# Mutating a minibinder against a tRNA-modifying enzyme

The target was tRNA(Phe) (4-demethylwyosine(37)-C(7)) aminocarboxypropyltransferase from Thermococci. Its site spanned strands, loops and helices, mixing nonpolar side chains with charged ones.

Target sequence: MRSTRLIKPRIREILSRELPEELVEMLPKHWVQIGDVLILPLRQELEPYKHRIAEVYAQVIGVKTVLRKGRIGGEFRETNYEVLYGSDTVTVHVENGIRYKLDVAKVMFSPANVKERVRMAKVARPGELVVDMFAGIGHLSLPMAVHGKARVIAIEKSPYTFQFLVENIELNRVQDRMTAYNIDNRDFPGENIADRILMGYVVTTHEFIPKALSIAKDEAVIHYHNTVPERLMPEEPFRTFREIAREHGYEAEKLNELVIKRYAPGVWHVVVDVRVFKK

Starting minibinder, 94 residues: QDEFDYFIDLLDFDPEDEEYLEKDFRNFLAEVEEGMDKGEDPERAFEKFMRRVRKRLGDKMSEDDFEDFRYLFRDVMDIYVFAIERELRRAARR

Every structure and effect on binding here came from computation, not experiment. Each variant was made from the working design, the best one up to that point.

## 1. Positions 22 and 25

Aspartate went in place of the binder's Glu22, and tyrosine in place of Phe25. Both originals touched target Pro265, and Glu22 formed a salt bridge with target Arg262. The variant was predicted to perform on par with the working design and was not kept. Asp22 lost the bridge, while Tyr25 hydrogen-bonded to the Pro265 backbone, perhaps compensating.

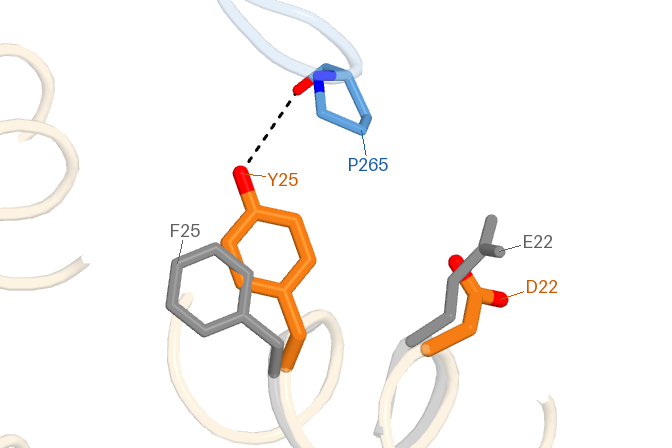
Tyr25 and Asp22 (orange) are overlaid with the old side chains (gray), with target Pro265 in blue. In every panel, a dashed line is a polar contact in that particular model; a bond that most other predictions lack is treated as absent in the text.

## 2. Positions 22 and 33

Histidine in place of Glu22 and tyrosine in place of Glu33 removed acids paired with target Arg262 and Arg231, respectively. Once both were made, the modelled interaction was undermined. No reliable pose emerged, so lost charge pairing was only a possible cause.

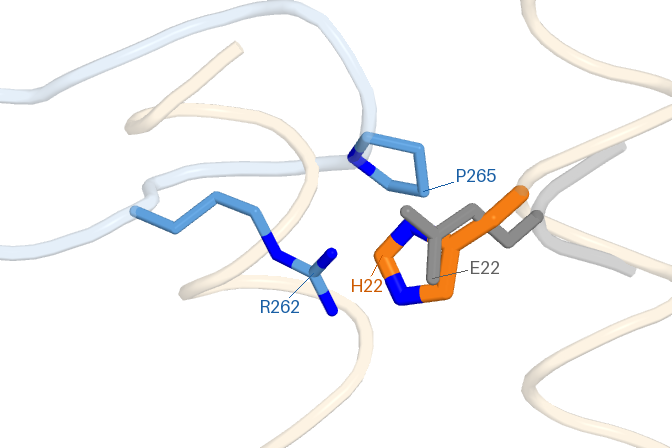
Histidine in place of Glu22 is laid onto the earlier pose, with target Arg262 and Pro265.

## 3. Position 80

Asparagine went in place of Tyr80, which lay against target Pro229 from the binder's fourth helix. The predicted effect on binding was unfavorable. The binder's placement was uncertain, but a small amide probably could not cover proline as an aromatic ring does.

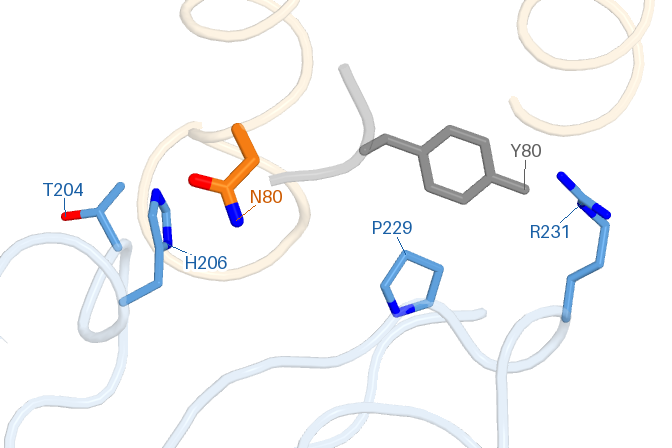
Asparagine in place of Tyr80 is laid onto the earlier pose, with target His206, Pro229 and Arg231.

## 4. Positions 1 and 61

Serine in place of Gln1 came with glutamate in place of Met61, both in loops. Gln1 had grazed target Ser110, Ala112 and Lys261; Met61 had no steady partner. This form was predicted to grip the target less tightly. It lacked a dependable pose, and those faint contacts did not explain the loss.

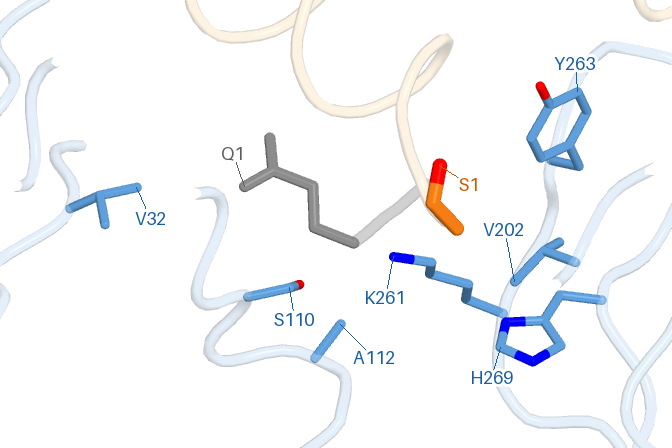
Serine in place of Gln1 is laid onto the earlier pose, with target Ser110, Ala112 and Lys261.

## 5. Position 80

Glutamate went in place of Tyr80, the ring resting on target Pro229. Compared with the working design, this binder showed a predicted loss of affinity. Its pose was unresolved; presumably a charged group suited the nonpolar proline poorly.

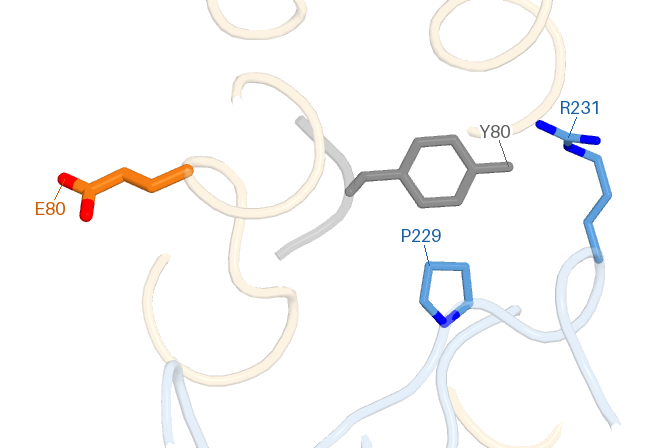
Glutamate in place of Tyr80 is laid onto the earlier pose, with target Pro229 and Arg231.

## 6. Position 71

Aspartate went in place of Tyr71, a fourth-helix residue without steady target contact. Computed binding was tighter, and the mutation was kept. Binder Asp71 brushed target Arg71, while binder Glu3 gained a salt bridge to target Arg77. An acid near arginine may have helped, though their contact was marginal.

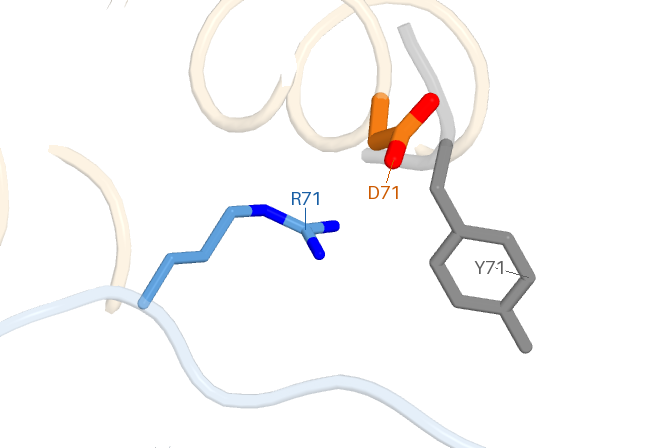
Aspartate in place of binder Tyr71 is shown with target Arg71.

## 7. Position 90

Lysine went in place of Arg90, which bridged from the fourth helix to target Glu236 and Glu243 and hydrogen-bonded to target Thr240. The variant was predicted to perform worse than the working design. Of those bonds, lysine retained only the Glu243 bridge, and it remained near the target's positive Arg239. Arginine's broad guanidinium group probably served several partners as one amine could not.

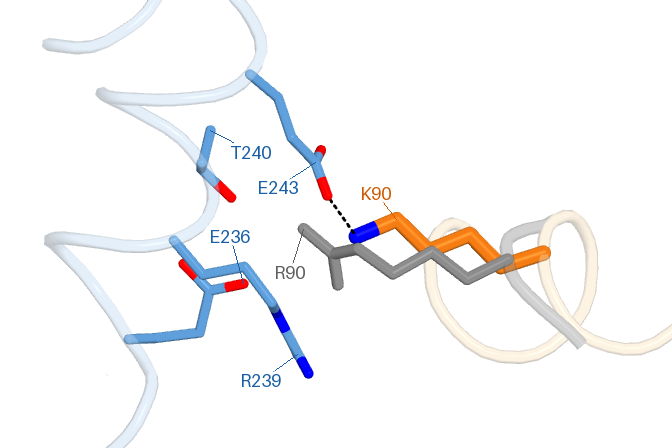
Lysine in place of Arg90 is shown with target Glu236, Arg239, Thr240 and Glu243.

## 8. Position 22

Arginine in place of Glu22 reversed the second-helix charge facing target Arg262. With this change, the predicted interaction weakened. The binder shifted, and Arg22 found no steady partner. Since aspartate had been tolerated without the bridge, albeit alongside Tyr25, repulsion seemed a likelier cause than the missing bridge alone.

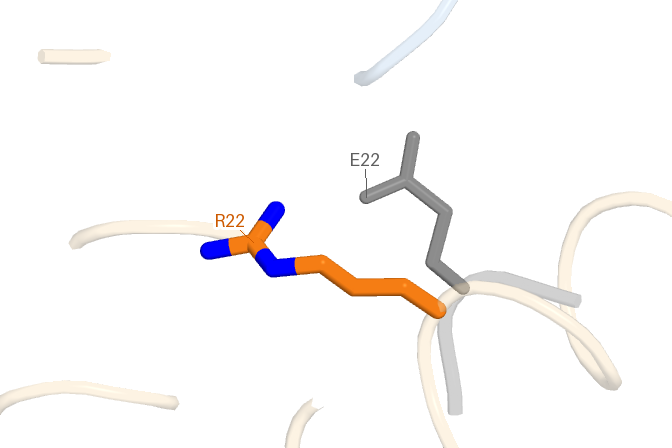
Arginine in place of Glu22 is shown in overlay, with no target residue near enough to draw.

## 9. Positions 60 and 79

Glutamate in place of Lys60 accompanied alanine in place of Ile79. Lys60 had skimmed target Gln44, while Ile79 nestled against target Val203, Thr227 and Tyr263. The computed effect on binding was unfavorable. No trustworthy pose resulted; lost isoleucine packing was plausible, but the mutations were not tested separately.

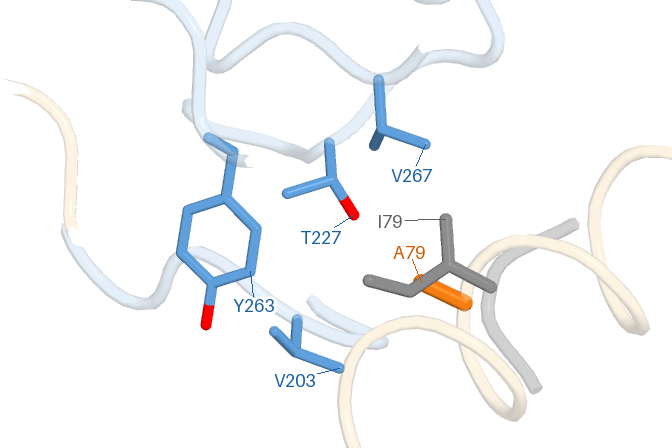
Alanine in place of Ile79 is shown with target Val203, Thr227, Tyr263 and Val267.

## 10. Positions 6 and 79

Glutamine went in place of Tyr6, which hydrogen-bonded to target Tyr81 and touched target Met108, and histidine in place of Ile79, on its largely nonpolar patch. This form was predicted to grip far less tightly. It could not be placed reliably. A polar ring may have suited that patch badly, though Gln6 could also have contributed.

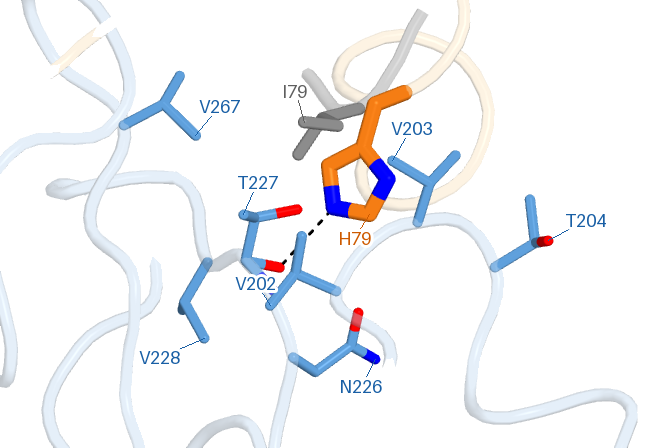
Histidine in place of Ile79 is shown with target Val203, Thr227 and Val267.

## 11. Positions 71 and 80

Asparagine in place of Asp71 and alanine in place of Tyr80 altered the neighbors of target Arg71 and Pro229, respectively. Relative to the working design, predicted affinity fell. The pose moved, Asn71 had no steady contact, and Ala80 scarcely reached the proline. Losing either the acid or the ring could have been responsible.

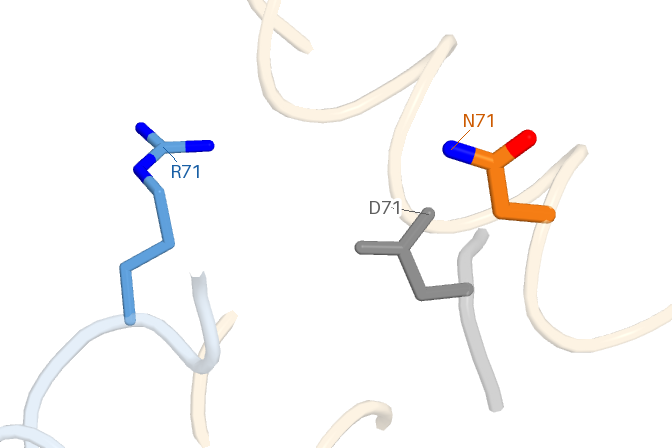
Asparagine in place of binder Asp71 is shown with target Arg71.

## 12. Positions 6 and 68

Aspartate went in place of Tyr6, the partner of target Tyr81 and Met108, and glutamate in place of Asp68, which leaned on target Arg71. Binding was computed to be tighter, and both were kept. In a shifted pose, Asp6 grazed target Lys69 and Met108, and Glu68 grazed target Ile72. Such light contacts did not explain the gain.

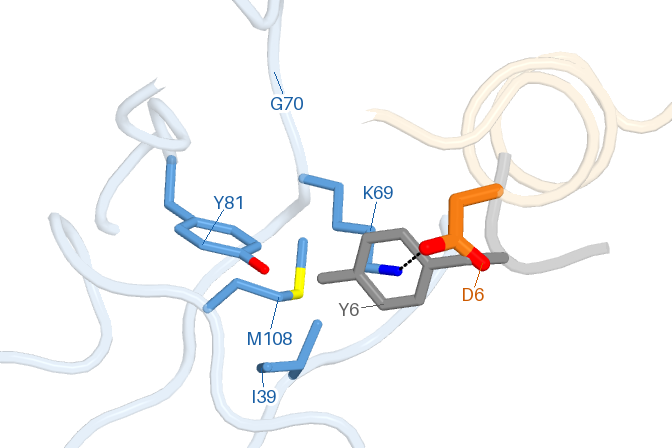
Aspartate in place of Tyr6 is shown with target Lys69, Tyr81 and Met108.

## 13. Positions 3, 25 and 90

This variant had arginine in place of Glu3, tyrosine in place of Phe25 and lysine in place of Arg90. The originals had engaged target Lys261 and Tyr263, Pro265, and Glu236 and Glu243, respectively. It was predicted to perform far worse than the working design. No pose was convincing, but Lys90 had already hurt alone, and Arg3 might have repelled target Lys261.

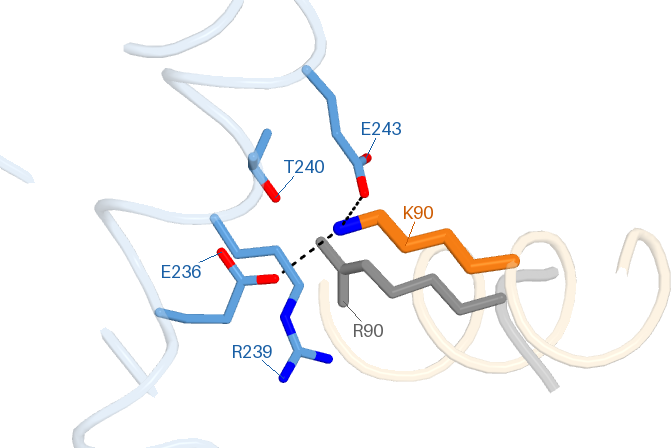
Lysine in place of Arg90 is shown with target Glu236, Arg239, Thr240 and Glu243.

## 14. Position 62

Threonine went in place of Ser62, a loop residue with no steady target partner. The modelled interaction was preserved, and the working design stood. Thr62 also made no lasting contact, so its extra methyl probably mattered little.

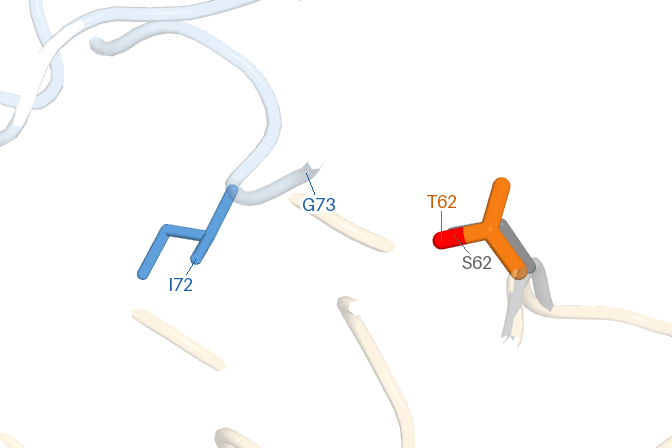
Threonine in place of Ser62 is shown in overlay, with target Ile72 and Gly73.

## 15. Positions 7 and 76

Leucine went in place of Phe7, by then without steady contact, and alanine in place of Val76, which touched target Ala264. The predicted effect on binding was strongly favorable, and both were kept. The binder resettled with Ala76 against target Tyr263, Leu7 brushing target Lys69, and Glu3 hydrogen-bonded to target His269. Smaller side chains may have allowed better seating, but neither mutation could be credited alone.

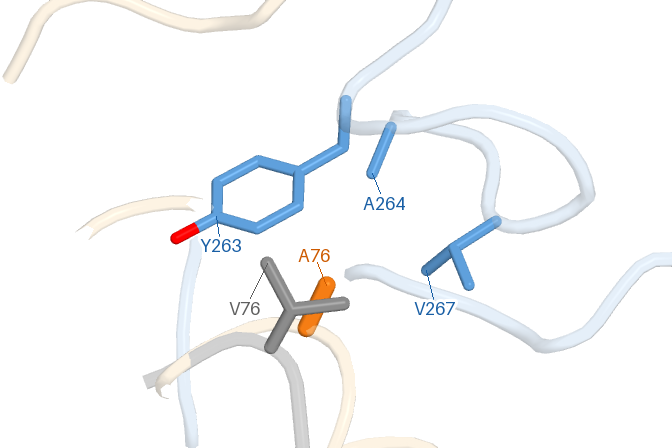
Alanine in place of Val76 is shown with target Tyr263, Ala264 and Val267.

## 16. Positions 59, 65 and 75

Arginine went in place of Asp59, glutamine in place of Asp65 and serine in place of Asp75. Asp59 had no steady partner, Asp65 skimmed target Lys69, and Asp75 lay against target Tyr263. This form was predicted to grip more tightly, and all three were kept. Gln65 hydrogen-bonded to the Lys69 backbone and Ser75 to Tyr263, while Arg59 just reached target Gln44. The new hydrogen bonds plausibly contributed, in unknown shares.

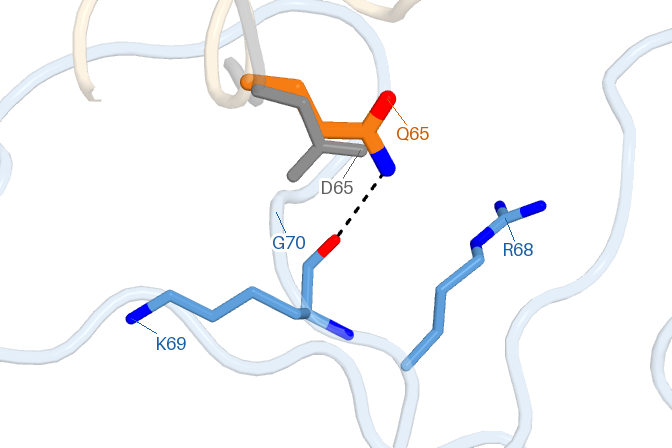
Glutamine in place of Asp65 is shown with target Arg68, Lys69 and Gly70.

## 17. Positions 62 and 66

Threonine in place of Ser62 came with isoleucine in place of Phe66. Ser62 by now hydrogen-bonded to the backbone of target Arg71 and touched target Ile72; Phe66 had no steady partner. Predicted affinity was essentially unchanged, and neither was kept. Thr62 only grazed the target and Ile66 stayed unengaged, but new backbone hydrogen bonds elsewhere may have compensated.

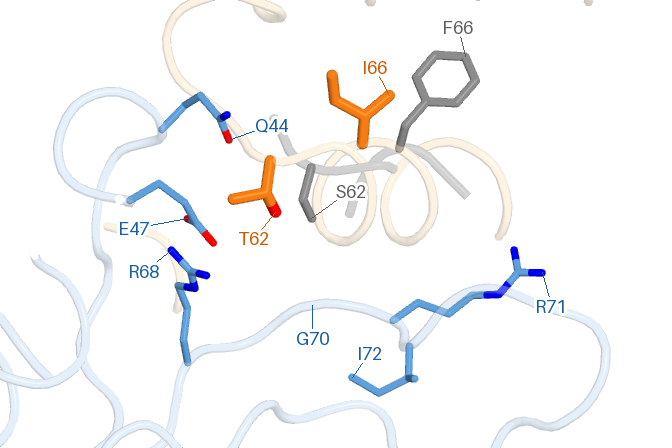
Thr62 and Ile66 are shown replacing Ser62 and Phe66, with target Gln44, Glu47, Arg68, Arg71 and Ile72.

## What the target wants

The best design was variant 16, predicted to bind far better than the start. It carried the new residues Asp6, Leu7, Arg59, Gln65, Glu68, Asp71, Ser75 and Ala76.

Final sequence: QDEFDDLIDLLDFDPEDEEYLEKDFRNFLAEVEEGMDKGEDPERAFEKFMRRVRKRLGRKMSEDQFEEFRDLFRSAMDIYVFAIERELRRAARR

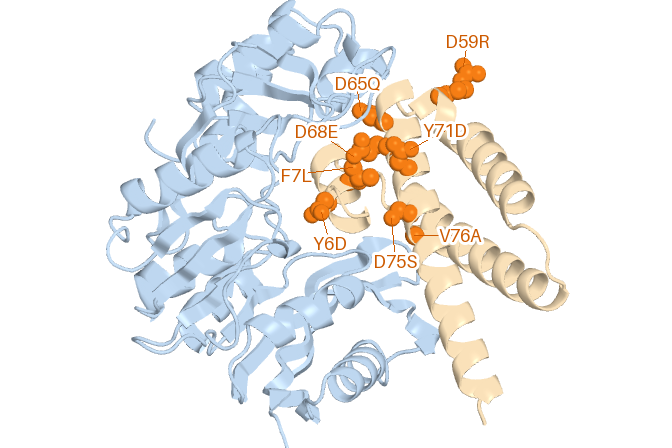
The final complex shows the target in pale blue and the binder in pale orange, with mutated side chains as orange spheres.

The predictions favored a fourth helix with nonpolar Ile79 against target Val203, Thr227 and Tyr263, an aromatic ring at 80 on target Pro229, and arginine at 90 reaching target Glu236, Thr240 and Glu243. Small residues at binder positions 75 and 76 beside target Tyr263, and glutamine at 65, were favored within combined mutations.

They also favored acids facing the target's basic residues. Binder Asp71 helped on its own, and in the final model binder Asp6 paired with target Lys261, Glu22 with target Arg262, and Glu68 with target Lys69. They argued against arginine at binder position 22, lysine at 90 and losing the ring at 80. Less certainly, because other mutations came along, they disfavored alanine or histidine at 79 and arginine at 3.